Interviewer: The target is a DUF722 domain-containing protein from Eubacteriales, or possibly one domain of it: MINEEVKEIEKALYKYSEISTKINFINKEIEILKNEYEGCRGITYNEKESATNKFNSSVENEVIYRERELLRLNRELNRVNRFKNIMELCINNLYGADKRVIELRYLTKEKLTWNQIATRVSYSEDYCRKNIRARAINKIIIFLKNSNLNIYKYI

The starting binder is: SSELLPPLSSLYNMPKALKNSNLSPKAVVKEISDYLDDDIKGAKKGPKKNLKLLKKLFKKYAKEAKKKGGTKSDYLKAFKKALKEAIKEAKAN

Predicted starting complex, target first:
């Protein structure tokens, strides 16, 4: 097991713990842009111009900007959702103490210390930190390799 | 109840995870046995007894499951039965 792979999985686990908040934020930004489009204030400008008027170009630029931002946000949302789905497959491939230690260390809002985890799961602190963590992360690494899933493109 | 037995209670999700795996029936039995051996090494004294009982019960029911057809499903049902019984015994103590 390569130390860099372990670090990348740990980074992914921490990122996953915040993923629902990020998705909610992106969805709210999309809704704001959609509502701004519907509520876009074309004061009196839109109704008067018919040609190369600089004012009409300004309105067109606002629409183009808003559509480009919606596309960017939707692409980001898709990317974040793909990451979420991959991580959920990894986590659901875990069981027993492996899953419990990963949840308590990386996935809950209050990440527990190794001493706190050891108390909760009835293993020694060293066994949780060294043996269970390594076993759990190795299962994730193997799962990703066997499934031909590439997670670092989504980090 | 289940909070007093974290090593055992955390294993409830093992059958679903192994069912979804590509492991053969024999590989499932080996994985369960190897996993329990590892956990027994790391468990505190009280939970260690519970895990040893689970391993003993699983060996018994896996032998019966082999006679019944030895499918992956048979072995996972054997593990579920062993786990429920081990939890029941642990609660009685």
């Amino acid at each position: 097991m390569i130390n860099e792979e372990v670090k990348e999985i740990e980074k992914a686990l921490y990122k996953y713990s915040e993923i629902s908040t990020k998705i909610n934020f992106i969805n709210k930004e999309i809704e704001i842009l959609k509502n701004e489009y519907e509520g876009c204030r074309g004061i009196t400008y839109n109704e008067k111009e018919s040609a190369t008027n600089k004012f009409n170009s300004s309105v067109e630029n606002e629409v183009i900007y808003r559509e480009r931002e919606l596309l960017r946000l939707n692409r980001e949302l898709n990317r974040v959702n793909r990451f979420k789905n991959i991580m959920e497959l990894c986590i659901n491939n875990l069981y027993g103490a492996d899953k419990r230690v990963i949840e308590l260390r990386y996935l809950t809002k209050e990440k527990l210390t190794w001493n706190q985890i050891a108390t909760r799961v009835s293993y020694s602190e060293d066994y949780c930190r060294k043996n269970i963590r390594a076993r759990a992360i190795n299962k994730i690494i193997i799962f990703l390799k066997n499934s031909n899933l590439n997670i670092y493109k989504y980090i | 109840s289940s909070e007093l037995l974290p090593p055992l209670s955390s294993l409830y999700n093992m059958p679903k995870a192994l069912k979804n795996s590509n492991l053969s029936p024999k590989a499932v039995v080996k994985e369960i046995s190897d996993y329990l051996d590892d956990d027994i090494k790391g468990a505190k004294k009280g939970p260690k007894k519970n895990l040893k009982l689970l391993k003993k019960l699983f060996k018994k029911y896996a032998k019966e499951a082999k006679k019944k057809g030895g499918t992956k499903s048979d072995y996972l049902k054997a593990f579920k039965k062993a786990l429920k019984e081990a939890i029941k015994e642990a609660k009685a103590n």

Designer: All structures and binding changes here are computed by a model, not measured.

Interviewer: In the first round, what does G42Y do to complex formation?

Designer: It is predicted to make little difference. The binder's Gly42 only grazes the target's Tyr123, Ser124 and Tyr127. Tyrosine rests against Tyr127, and the binder's Asp39 gains a hydrogen bond to that residue, but this brings no clear benefit. The starting design remains the current lead.

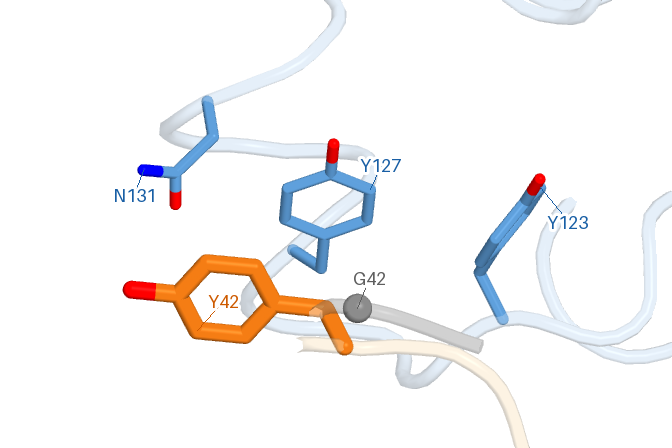
G42Y near the target's Tyr123, Tyr127 and Asn131, with the old side chain gray, the new one orange and target residues blue. The close-ups each come from a single predicted structure, whose polar contacts are dashed; some don't hold up in repeat predictions, and the text doesn't count them.

Interviewer: Would you expect L51E to help the binder engage?

Designer: No, it should hinder engagement greatly, and we keep leucine. Leu51, in the binder's third helix, only brushes the target's Tyr123, yet glutamate leaves no reliable bound arrangement. Perhaps a charge disturbs a nonpolar patch, though so faint a contact explains little.

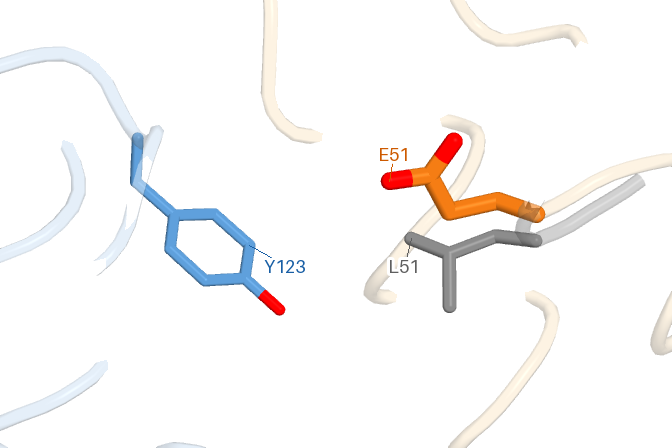
L51E overlaid on the earlier pose, beside the target's Tyr123.

Interviewer: Could P6R, P7D, A43V and L51I together give a tighter hold?

Designer: No, the predicted hold stays similar, so none is kept. The binder's Asp7 hydrogen-bonds to the target's Ser122, which proline only leaned against, and Val43 extends its contact from Tyr123 to Ser122. But Arg6 gives up proline's contact with the target's Val121 and sits near the like-charged Arg100, while Ile51 makes no lasting contact. Gains and losses may cancel.

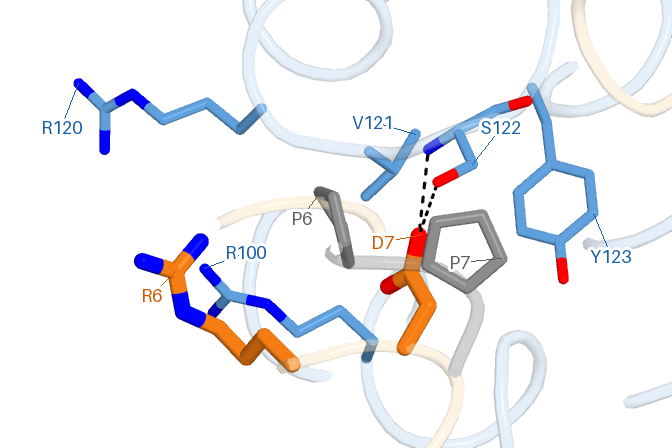
P7D and P6R with the target's Arg100, Arg120, Val121, Ser122 and Tyr123.

Interviewer: Do N13Y and A17E cost us anything?

Designer: Yes, a great deal of predicted binding, so both are dropped. In the binder's first helix, Asn13 and Ala17 lie against the target's Tyr95, and Asn13 hydrogen-bonds to the backbone of Gly96. The variant cannot be placed with confidence. Losing the amide or putting a charge beside the ring could each be responsible.

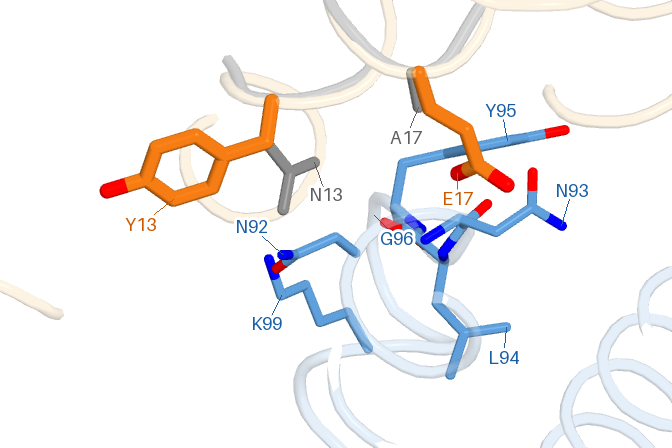
A17E and N13Y overlaid on the earlier pose, near the target's Asn93, Leu94, Tyr95 and Gly96.

Interviewer: Do Y12Q and A17V make the binder stickier?

Designer: Yes, it is predicted to be stickier, and this becomes the current lead. The binder's Val17 keeps alanine's contact with the target's Tyr95 and also reaches Asn93, while its Asn13 adds a hydrogen bond to the target's Leu94 backbone. Position 12 makes no lasting contact either way. A slightly larger nonpolar group at 17 plausibly fits better, but the edits aren't separated.

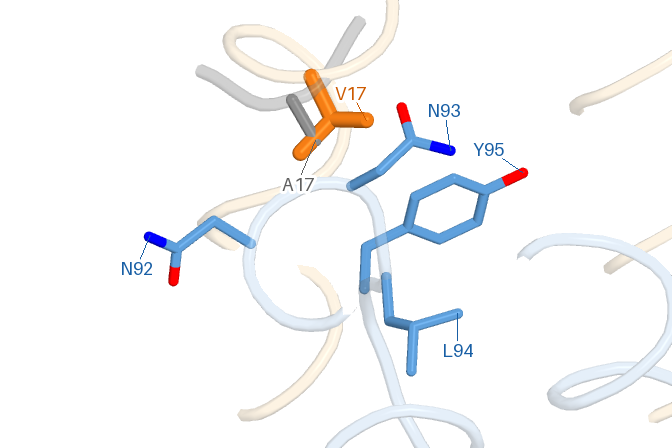
A17V beside the target's Asn92, Asn93, Leu94 and Tyr95.

Interviewer: Tell me whether P7Y binds better or worse than the current lead.

Designer: Much worse, by prediction, so proline stays. The binder's Pro7 nestles against the target's Ser122 and Tyr123, whereas tyrosine meets Gly96 and Ala97 instead. The binder's Pro6 loses the target's Val121, Asn13 its bond to Gly96, and Leu18 its contact with Tyr95. The large ring seems to displace the first helix.

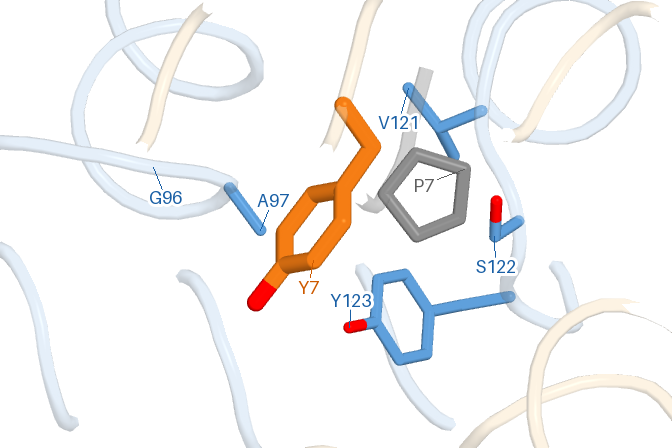
P7Y among the target's Gly96, Ala97, Val121, Ser122 and Tyr123.

Interviewer: How do L11S and N13F affect complex formation?

Designer: It is predicted to be strongly disfavoured, and neither is kept. The binder's Leu11 touches the target's Gly96, and Asn13 bonds to the Leu94 and Gly96 backbone. Serine offers less nonpolar surface, and phenylalanine's ring cannot make those bonds. With no dependable pose, their shares are unclear.

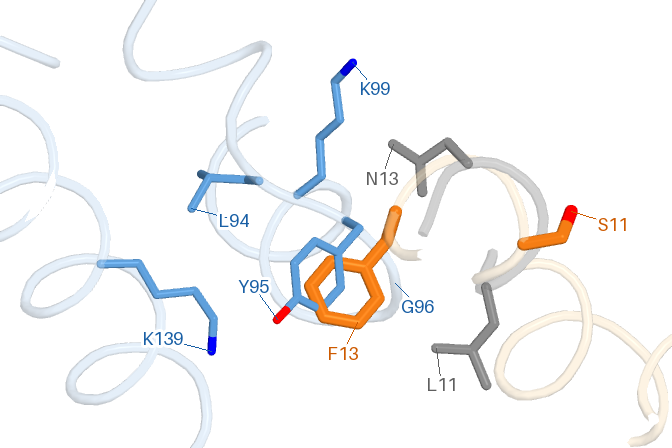
N13F and L11S overlaid on the earlier pose, near the target's Leu94, Tyr95 and Gly96.

Interviewer: Should P6F, S10Q, N13V and L51H help engagement?

Designer: No, they should hinder it severely, and the current lead stands. The binder's Pro6 rests on the target's Val121, Ser10 shares a backbone hydrogen bond with Gly96, and Leu51 lies near Tyr123. The edits enlarge positions 6 and 10, remove Asn13's amide and make 51 more polar. No convincing complex emerges, and no single edit can be blamed.

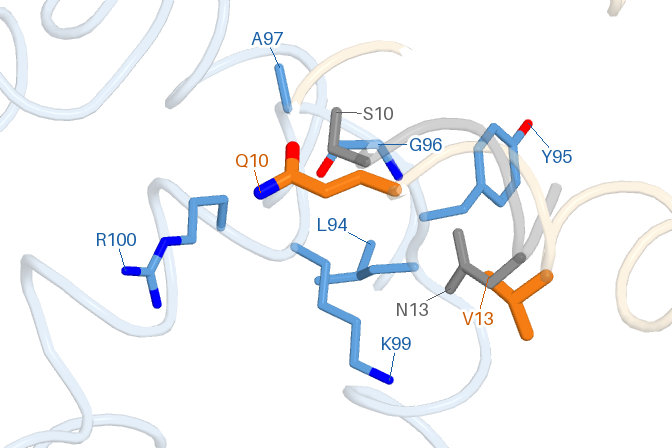
S10Q and N13V near the target's Leu94, Tyr95, Gly96 and Ala97.

Interviewer: Could P7K tighten the hold?

Designer: No, the modelled hold is far looser, so we retain proline. Its fit against the target's Ser122 and Tyr123 gives way to an uncertain pose. Since tyrosine also fares badly and aspartate is tolerated alongside other edits, this spot may need a compact side chain.

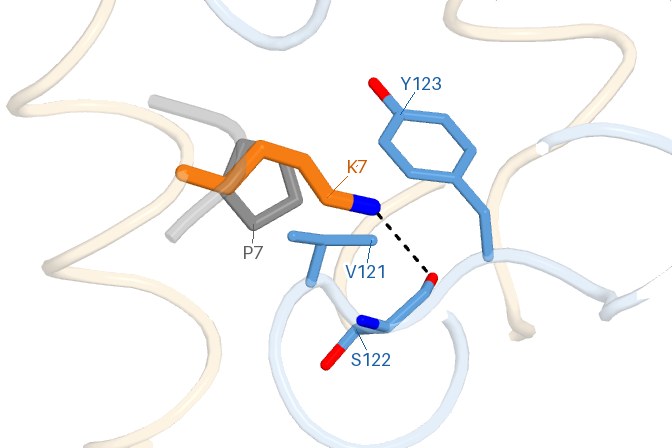
P7K beside the target's Val121, Ser122 and Tyr123.

Interviewer: Is there a price for S10L with D39W?

Designer: Yes, a heavy predicted loss, with no trustworthy pose, and both are discarded. Asp39, in the binder's second helix, hydrogen-bonds to the target's Tyr123 and forms a salt bridge with Arg135, which tryptophan cannot do. Leucine may also crowd the target's Gly96, where serine sits close. Either could account for it.

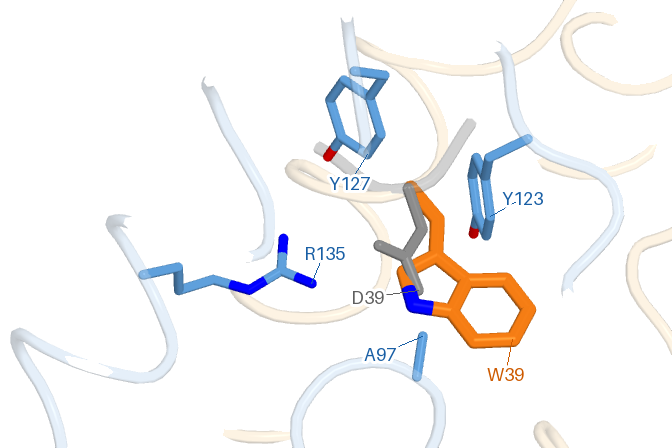
D39W with the target's Ala97, Tyr123, Tyr127 and Arg135.

Interviewer: Does S9L make it stickier?

Designer: Yes, the prediction is stickier, making this the current lead. Neither side chain at binder position 9 contacts the target steadily, though the binder's Glu31 now also lies against the target's Tyr95. Leucine favours helices more than serine and may steady the first one, but the contacts don't establish why it helps.

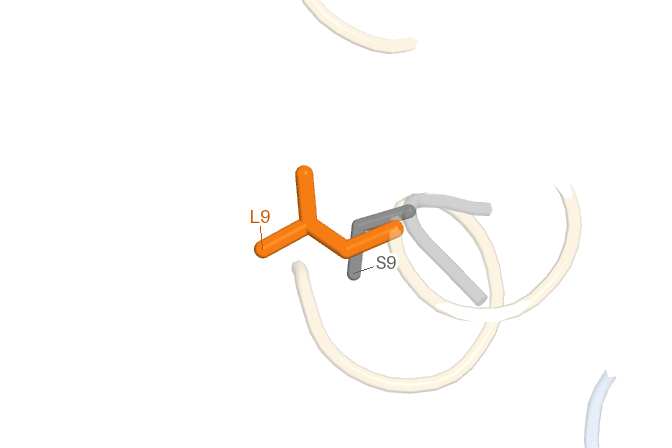
S9L, with no target residue close enough to be drawn.

Interviewer: Better or worse with S10W, L11H, E31N and D39N?

Designer: Far worse in the model, so we keep none. The binder's Glu31 and Asp39 form salt bridges with the target's Lys139 and Arg135 respectively, and neutral asparagines forfeit both. Tryptophan adds bulk beside the target's Gly96, and histidine replaces a leucine that skims it. The pose is unresolved, as is each edit's role.

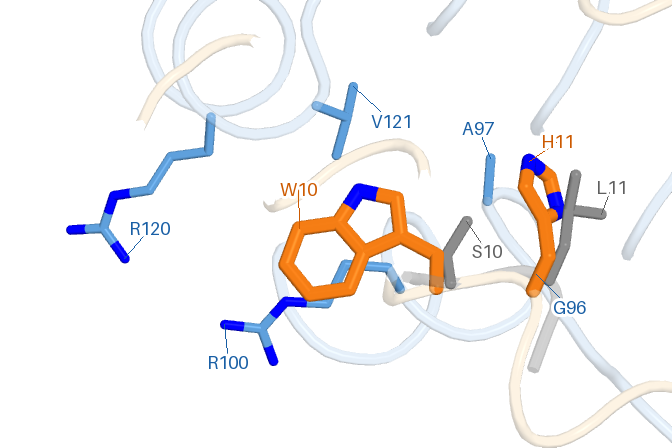
S10W and L11H near the target's Gly96, Ala97, Arg100, Arg120 and Val121.

Interviewer: What does N13L do to complex formation?

Designer: It is predicted to be heavily disfavoured, so asparagine stays. Leucine is similar in size but cannot hydrogen-bond to the target's Leu94 and Gly96 backbone, and only grazes Tyr95 and Lys99. Farther off, the binder's Asp39 loses its bonds to the target's Tyr127. This lone edit suggests the amide anchors the interface, consistent with every other replacement at 13.

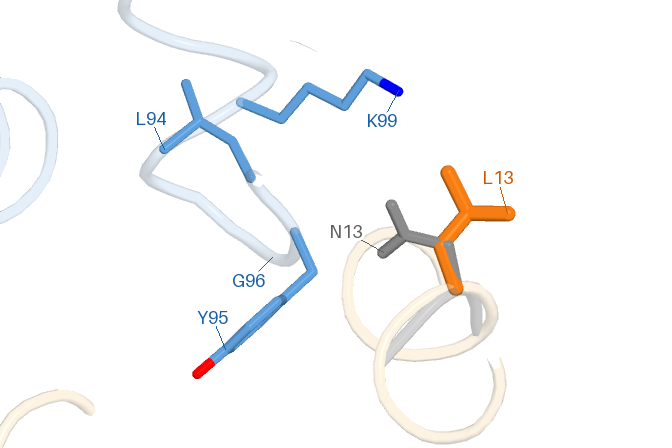
N13L beside the target's Leu94, Tyr95, Gly96 and Lys99.

Interviewer: Would you expect L18W to help?

Designer: No, it should hinder engagement considerably, and leucine is retained. Both side chains touch the target's Tyr95, but with tryptophan the binder's Pro6 loses the target's Val121, Pro7 loses Tyr123, and Asn13 loses its bond to Gly96. The extra bulk probably shifts the first helix.

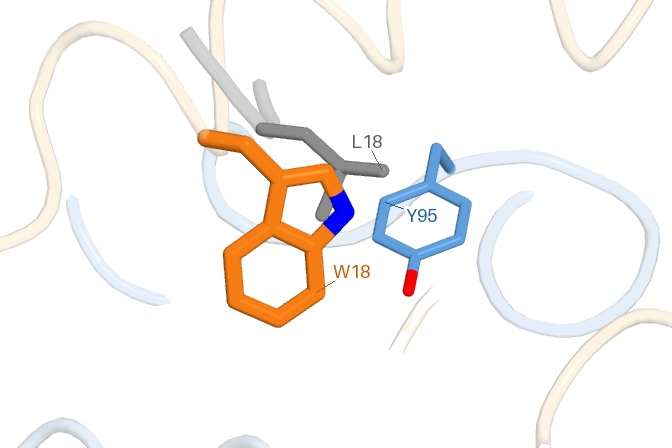
L18W against the target's Tyr95.

Interviewer: Could S10A, L11M, P47A and L53E give a tighter hold?

Designer: Yes, a tighter hold is predicted, and all four carry forward. The binder's Ala10 preserves serine's backbone bond and close fit with the target's Gly96. Met11 still skims Gly96, Ala47 still skims Ser122, and position 53 stays out of contact. The binder's Asp38 even loses its salt bridge to the target's Arg135, so the contacts don't explain the gain. Alanine's helix preference may contribute, but no edit is isolated.

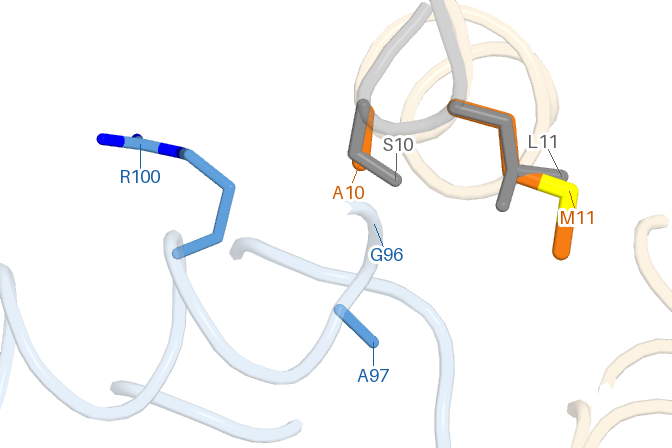
S10A and L11M near the target's Gly96, Ala97 and Arg100.

Interviewer: Which design comes out best overall?

Designer: That one, carrying S9L, S10A, L11M, Y12Q, A17V, P47A and L53E. It is predicted to bind far better than the start, with a confidently modelled interface: SSELLPPLLAMQNMPKVLKNSNLSPKAVVKEISDYLDDDIKGAKKGAKKNLKELKKLFKKYAKEAKKKGGTKSDYLKAFKKALKEAIKEAKAN

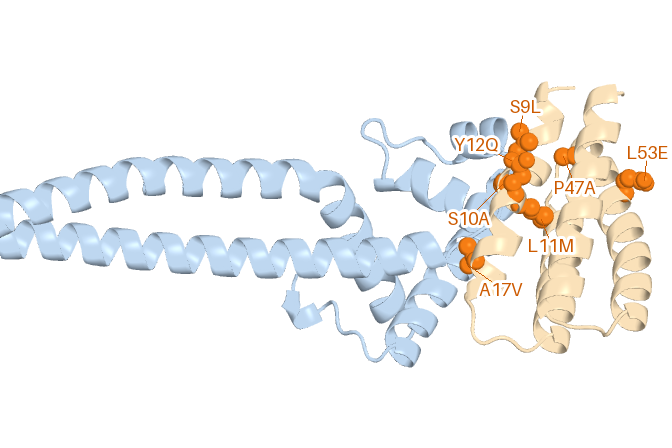
The final complex, with the target pale blue, the binder pale orange and side chains changed from the start as orange spheres.

Interviewer: What does this target want from a binder?

Designer: The predictions favour a close fit around two target loops. At the Leu94 to Gly96 loop, they favour asparagine at binder position 13 for backbone hydrogen bonds, a small residue at 10, and moderately sized nonpolar side chains, Met14, Val17 and Leu18, around the target's Tyr95. At the Val121 to Ser124 loop, the binder's compact Pro6 and Pro7 fit well, with Ala43, Lys44 and Leu51 against the target's Tyr123.

On the binder's second helix, the best design keeps acidic Glu31 and Asp39 opposite the target's Lys139 and Arg135, and aromatic Tyr35 against its Tyr95, Asp98 and Arg135. The acids change only in combinations, and Tyr35 is untested. Positions without direct contact can matter too, as leucine at 9 suggests.

The predictions argue against replacing Asn13, long or bulky side chains at 7, tryptophan at 18, glutamate at 51 and, less certainly, bulk at 10.